User: What is the target, and where does this 80-residue minibinder sit on it?

Target sequence: MPASGSQYNTIFKSIWLRGLSRDHSLSEKRIAVIADEYVATAFKIIGVESYVVKNAGEAALKLRELLKREDIGIIFVASEFFDSKEVEDIVKLAKREKPEILVSKLPTPRNPGKPIDMRKKLLQALGIG

Starting binder: SRKLSKQTVRVAKVFLIMAKMYDPNNPPVRELIEEALEMLEKGEPSKEEALEFLMKIEEKSSNPVSRSLVSLAMIVVVIL

In silico complex, binder last:
Amino acid sequence: MPASGSQYNTIFKSIWLRGLSRDHSLSEKRIAVIADEYVATAFKIIGVESYVVKNAGEAALKLRELLKREDIGIIFVASEFFDSKEVEDIVKLAKREKPEILVSKLPTPRNPGKPIDMRKKLLQALGIG
Amino acid sequence: SRKLSKQTVRVAKVFLIMAKMYDPNNPPVRELIEEALEMLEKGEPSKEEALEFLMKIEEKSSNPVSRSLVSLAMIVVVIL
Repeated sequence: MPASGSQYNTIFKSIWLRGLSRDHSLSEKRIAVIADEYVATAFKIIGVESYVVKNAGEAALKLRELLKREDIGIIFVASEFFDSKEVEDIVKLAKREKPEILVSKLPTPRNPGKPIDMRKKLLQALGIG
Repeated sequence: SRKLSKQTVRVAKVFLIMAKMYDPNNPPVRELIEEALEMLEKGEPSKEEALEFLMKIEEKSSNPVSRSLVSLAMIVVVIL
């Protein structure tokens, strides 16, 4: 049974539409991707700043480096690296020190990872959580 | 603010293509994704129009990874 009831749509629609009116601070910011060679290359082809890493340690180092940038609004980290302790620790630090930058898991064909809790992610993107 | 940037369109299209790959046995969702890709390519939708269409896809998706990818497209539309 689809979760498309009008009450469900109204609640989430209002939250998403509130986001359109509130979060203009990222409207001129860049997206960066941290992933393996195949995924990073795909994003590079479409013009997205992307970095090839081979393991979670390299991903953590690159993530730390990108968090110092003032022109980045979103950093996607491929799930195979995002679900590591090294990256998890940096993401927790970023939430305290750089709340203006959204760091998000990127599901990939080879390793989609656990599903994303989108309510929590939306609140984070709006600067509430 | 009201229009999608080229970066947002390109990234949203990639997320939708990937979302289609993870939910291949869901024809209603596949059809909606294909419509959304056409809208993004040809239609010059407002952020609100894009978001409402993406919400429809997210609601009908049965695969949690596919749903996550549609929701990431929604995040990009909202904040960029």

Expert: The target is subunit F of a V-type ATP synthase from Thermoproteota. The site is largely hydrophobic, including target Ile31, Phe76 and Leu106 on strands, Phe43 and Ile46 on a helix, and a proline-rich loop beginning at Pro107. Binder helices 1 and 4 lie against it, while helix 3 reaches target Trp16 and Leu20. Every structure and binding effect described here is computed, not measured.

User: With the start as the working design, what do L51Y, S71N, V78P and L80V do?

Expert: The mutant ranks far lower. Binder Val80, at the C-terminus, keeps target Ile31 and Ile74 but loses Leu26 and Lys29. Binder Tyr51 trades target Leu20 for Lys13, and Asn71 stays against target Met118. Proline lacks a backbone NH, so V78P may also disrupt the end of helix 4.

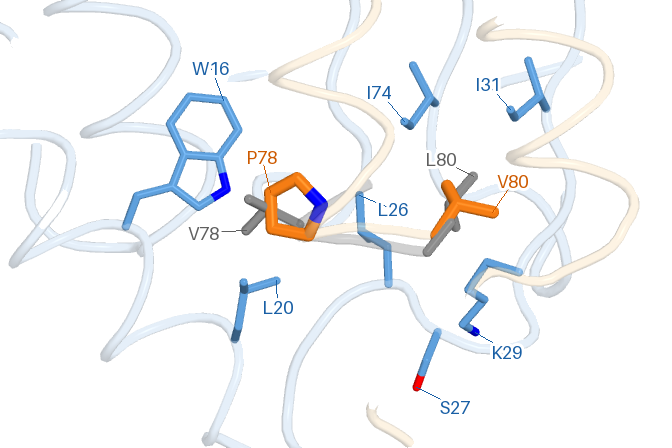
L80V and V78P near target Trp16, Leu26 and Ile31, with old side chains gray, new ones orange and target residues blue. Dashes in these pictures mark polar contacts in a single prediction; the text goes by what most predictions agree on, which may be fewer bonds.

User: What about Q7M, R10G and F15W in helix 1?

Expert: Predicted affinity falls steeply, and the binder cannot be placed reliably. Originally, binder Gln7 hydrogen-bonds to the target's Ile31 backbone, Arg10 lies against target Ile46, and Phe15 meets target Phe76 and Leu106. Losing that bond, loosening the helix with glycine or crowding it with tryptophan could each contribute.

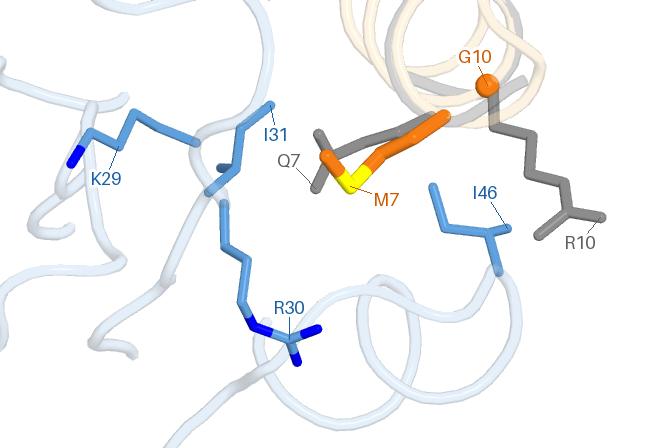
Q7M and R10G, laid onto the earlier design's pose, near target Ile31 and Ile46.

User: And Y22V, L69F and S71L?

Expert: This mutant ranks much lower, with no dependable binding mode. In the working design, binder Tyr22 and Leu69 hold the target's proline-rich loop, and Ser71 touches target Met118. Valine may be too short to replace the ring, or the larger helix 4 residues may not fit.

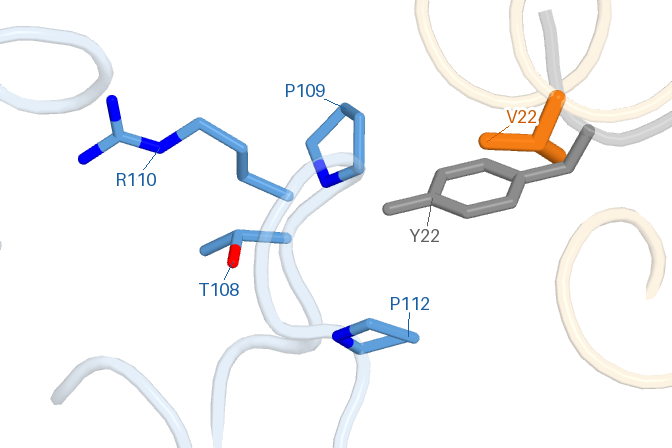
Y22V beside target Thr108, Pro109 and Pro112.

User: How do V11T and E59M fare?

Expert: They are predicted to weaken binding. Binder Thr11 still touches target Ile31, but brings a hydroxyl to a nonpolar contact. In helix 3, binder Met59 touches target Asn9 without the hydrogen bond glutamate makes. Either could be costly.

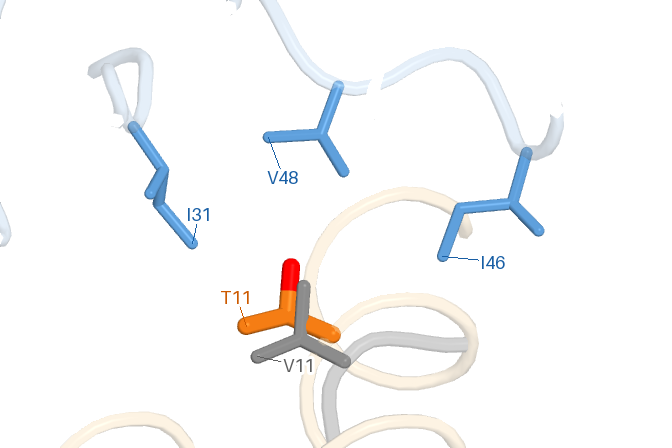
V11T with target Ile31, Ile46 and Val48.

User: What happens with K60Q and L72Q?

Expert: The modelled interface deteriorates sharply. Binder position 60 has no lasting target contact either way, which points toward position 72 in helix 4. Glutamine there hydrogen-bonds to the target's Lys105 backbone and touches Met118, but gives up leucine's packing with Phe76 and Ile116, apparently a poor exchange.

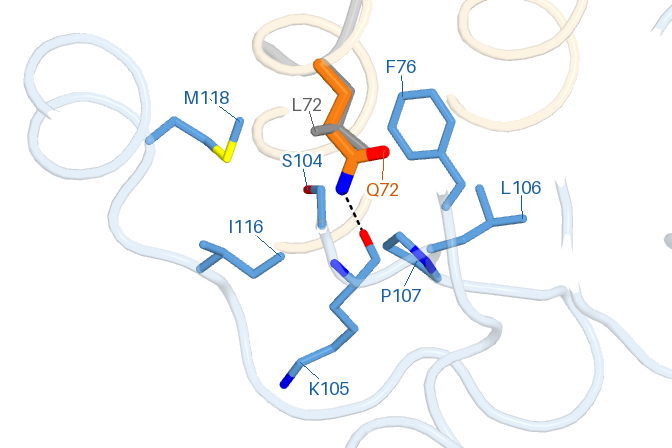
L72Q among target Phe76, Lys105, Ile116 and Met118.

User: What do R10K, M55I and I75L do?

Expert: Predicted affinity falls. Binder Lys10 keeps target Ile46, but Ile55 loses methionine's reach to target Lys13 and Trp16. Binder Leu75 exchanges target Trp16, Met118 and Leu122 for Leu102. Shape may matter here even when hydrophobicity is preserved.

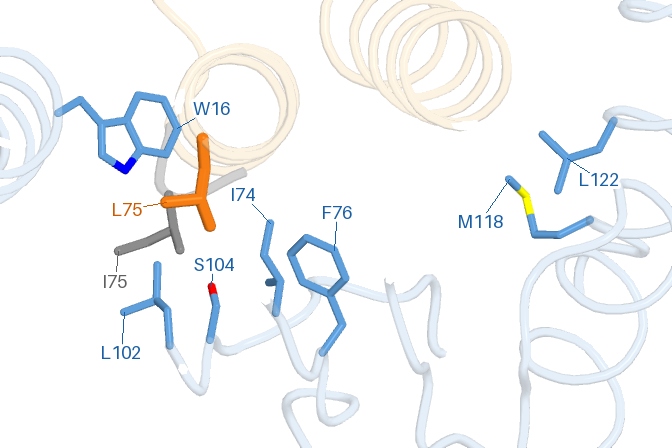
I75L with target Trp16, Leu102, Met118 and Leu122.

User: How about Y22F and I79L?

Expert: The mutant ranks higher and becomes the working design. Binder Phe22, in helix 1, lacks tyrosine's hydrogen bonds to the target backbone but rests against Thr108, Pro109 and Pro112. Aromatic rings stack well on prolines, so the hydroxyl seems dispensable. Binder Leu79 keeps target Leu26, and its share of the gain is unknown.

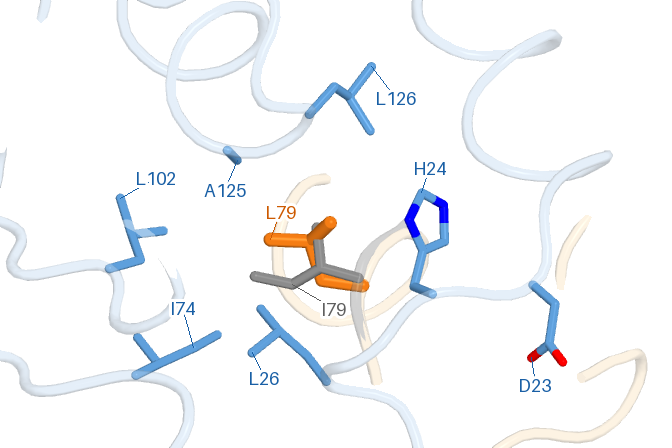
I79L near target Leu26, Ile74 and Leu102.

User: What follows from V14L and L80I?

Expert: The modelled interface improves, and both carry forward. Binder Leu14 adds target Ala42 to valine's Phe43 and Ile46, and neighboring binder Phe15 now touches Phe43 too. Binder Ile80 keeps target Ile31 and Ile74 while losing Leu26 and Lys29. Fuller coverage of the target's hydrophobic helix is a plausible explanation.

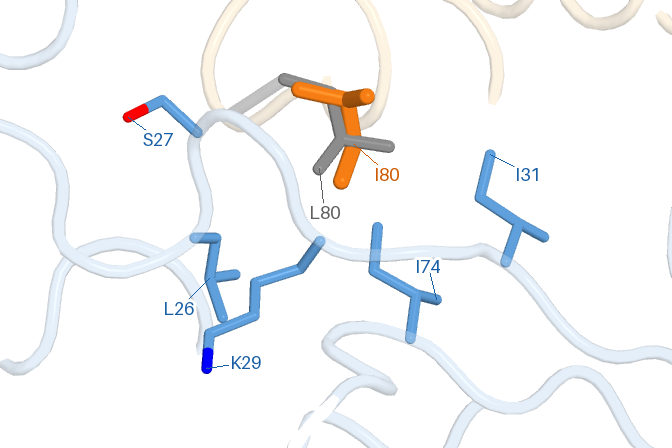
L80I with target Leu26, Lys29, Ile31 and Ile74.

User: And F15M, F22I, E48V and V76W?

Expert: These are predicted to weaken binding, and the binder docks differently. Its Met15 keeps phenylalanine's partners, but Ile22 leaves the proline-rich loop and Val48 moves from target Leu20 to Leu126. Binder Trp76 swaps target Ile31 and Phe76 for Ile74 and Leu102, perhaps because it is too bulky for valine's place.

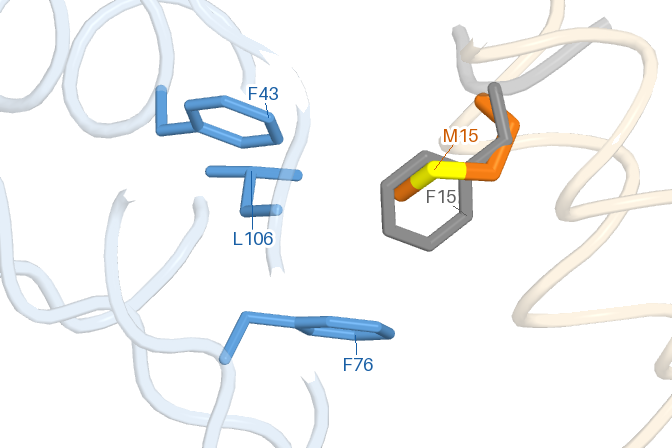
F15M beside target Phe43, Phe76 and Leu106.

User: What about I17K, E31A, E41D and S68D?

Expert: Predicted affinity rises, making this the working design. Binder positions 17, 31 and 41 have no consistent target contact before or after. Binder Asp68, like serine, touches target Ile116 and hydrogen-bonds to its backbone. The contacts do not explain the gain.

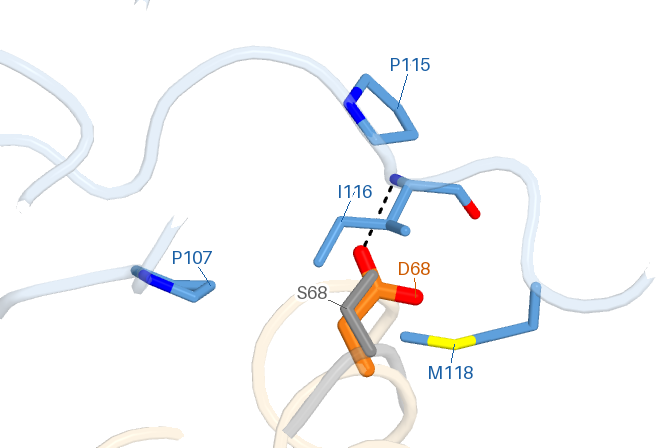
S68D near target Pro115, Ile116 and Met118.

User: How do E59Q and L79Y compare?

Expert: The mutant ranks about level, so the working design stays. Binder Tyr79 leaves target Leu26 and Ser27, spreads across residues including Arg22, Ile74 and Leu102, and hydrogen-bonds to the Glu100 backbone. Binder Gln59 loses the hydrogen bond to target Asn9. Gains and losses may cancel.

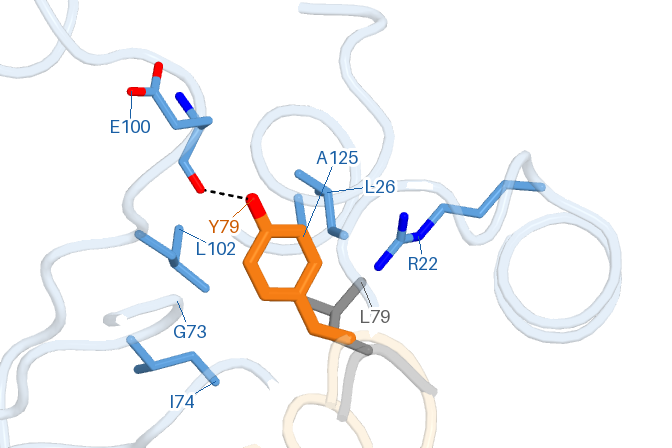
L79Y with target Arg22, Leu26, Ile74, Glu100 and Leu102.

User: What do M55K, D68I and M74F do?

Expert: Predicted affinity drops heavily, and no trustworthy placement emerges. In the working design, binder Met55 and Met74 both touch target Trp16, so a charge or a rigid ring may fit poorly there. Isoleucine at binder position 68 also lacks a side chain able to hydrogen-bond.

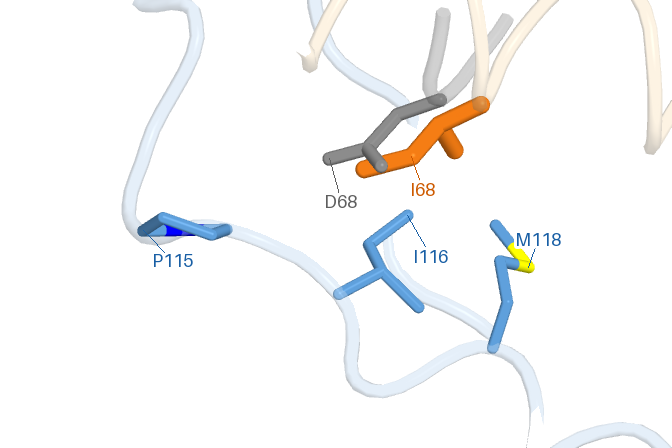
D68I, laid onto the earlier design's pose, near target Pro115, Ile116 and Met118.

User: And Q7E with L72R?

Expert: The modelled interface deteriorates badly. Binder Glu7 keeps glutamine's contacts with target Ile31. Binder Arg72 hydrogen-bonds to target Ser104 and the Lys105 backbone but loses Phe76. Placing a long, charged side chain in mostly nonpolar surroundings may cost more than those bonds return.

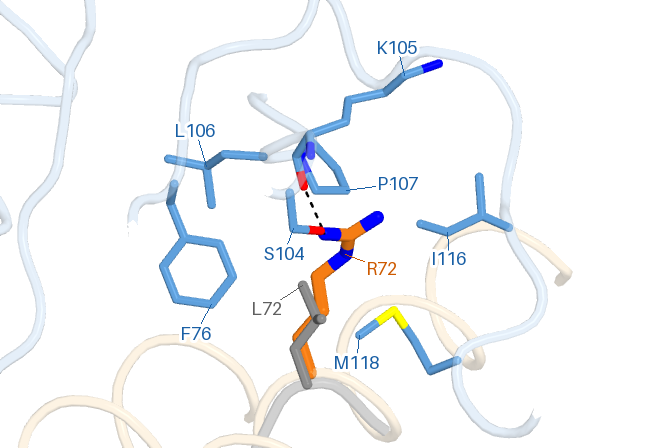
L72R among target Phe76, Ser104, Lys105 and Pro107.

User: What happens with L51K, L72I and L79Y?

Expert: The mutant ranks far lower, and the binder shifts. Its Lys51 loses target Leu20, while Ile72 keeps target Phe76 but trades Ile116 and Met118 for Pro107. Binder Tyr79 again reaches target Ile74 and Leu102. Since L79Y also appears in a mutant that ranks level, the other substitutions are likelier causes.

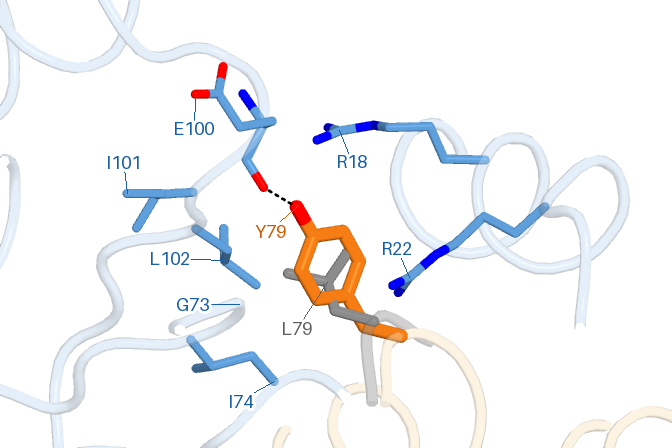
L79Y near target Ile74, Glu100 and Leu102.

User: How do F15L, V65S and L72N fare?

Expert: They are predicted to strengthen binding, and all enter the working design. Binder Asn72 keeps target Phe76 while hydrogen-bonding to Ser104 and the Lys105 backbone. Its short amide may suit this spot because it combines both, whereas glutamine and arginine lose Phe76 and isoleucine cannot form those bonds. Binder Leu15 keeps target Phe43 and Phe76 but loses Leu106. The binder shifts, bringing its Phe22, Ser65 and Asp68 onto target Pro107, so no substitution can take sole credit.

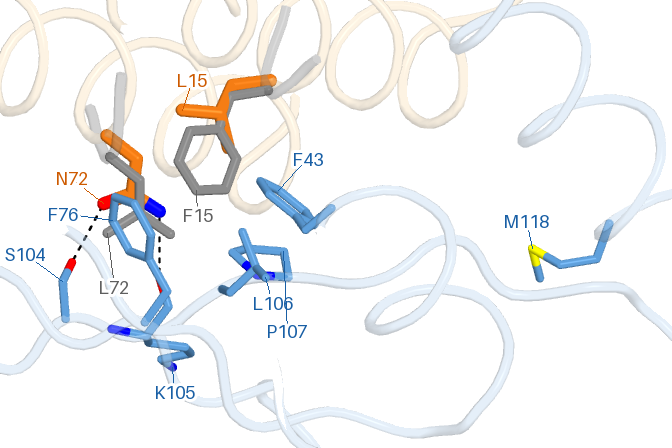
L72N and F15L with target Phe43, Phe76, Ser104 and Lys105.

User: What about K13I, E48Y, N72G and I75V?

Expert: Predicted affinity falls, and the pose moves. Binder Gly72 loses asparagine's hydrogen bonds and only grazes target Phe76, the likeliest cause. Binder Val75 keeps target Ile74 and Leu102, and binder positions 13 and 48 stay clear of the interface.

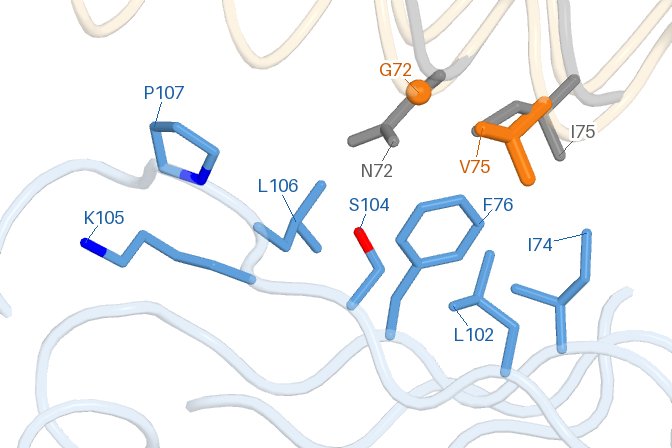
I75V and N72G near target Ile74, Phe76, Leu102 and Ser104.

User: And K13A, M74I, I75F and V76A?

Expert: Predicted affinity is essentially unchanged, and the working design stands. Binder Phe75 keeps target Leu102 but loses Ile74. Binder Ala76 loses target Phe76 and just brushes Ile31 and Ile74, while binder positions 13 and 74 make no lasting contact. The larger ring may offset the smaller neighbor.

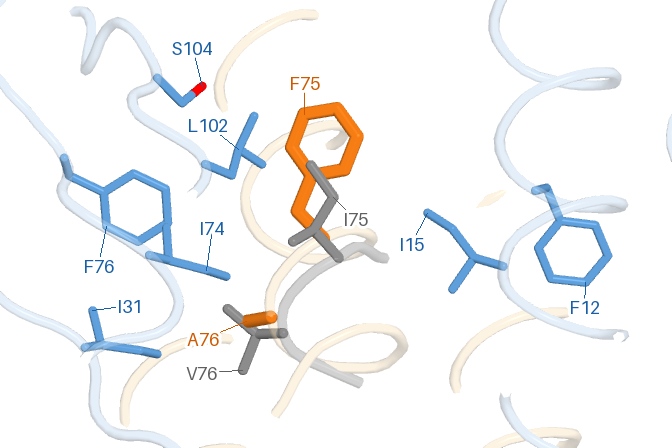
I75F and V76A with target Ile31, Ile74, Phe76 and Leu102.

User: Which design ranks highest overall?

Expert: The one combining Y22F, I79L, V14L, L80I, I17K, E31A, E41D, S68D, F15L, V65S and L72N. It ranks far higher than the start, and its interface is predicted with confidence.

Final binder: SRKLSKQTVRVAKLLLKMAKMFDPNNPPVRALIEEALEMLDKGEPSKEEALEFLMKIEEKSSNPSSRDLVSNAMIVVVLI

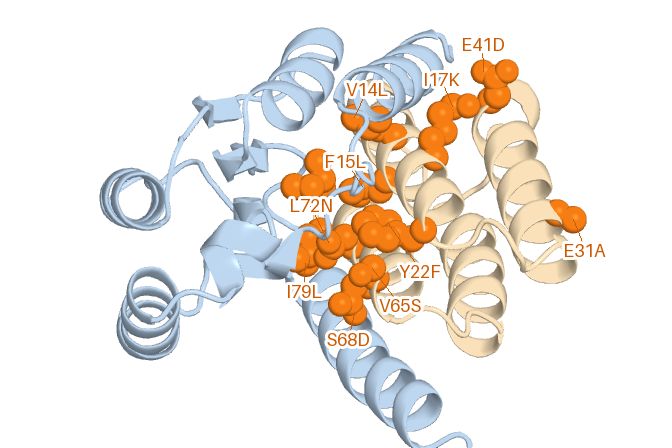
The whole final complex, with the target pale blue, the binder pale orange and side chains that differ from the start as orange spheres.

User: What does this target want from a binder?

Expert: The predictions favor two largely hydrophobic helical faces with a small polar anchor, though every mutant combines substitutions, so individual preferences are inferred.

On binder helix 1, they favor Val11 against target Ile31, and Leu14, Leu15 and Met18 around target Phe43. An aromatic ring at binder position 22 suits target Pro107 to Pro109. Binder Gln7 supplies a backbone hydrogen bond, and Arg10 covers target Ile46.

On binder helix 4, they favor Ser65, Asp68 and Leu69 around target Pro107, and Asn72 touching target Phe76 while bonding to Ser104 and Lys105. Binder Ile75, Val76, Leu79 and Ile80 provide aliphatic cover for target Ile31, Ile74, Phe76 and Leu102, with some latitude in size.

They argue against glycine or proline within these helices, valine or isoleucine at binder position 22, tryptophan at 15 or 76, and long polar side chains at 72, where new hydrogen bonds come at the expense of packing against target Phe76.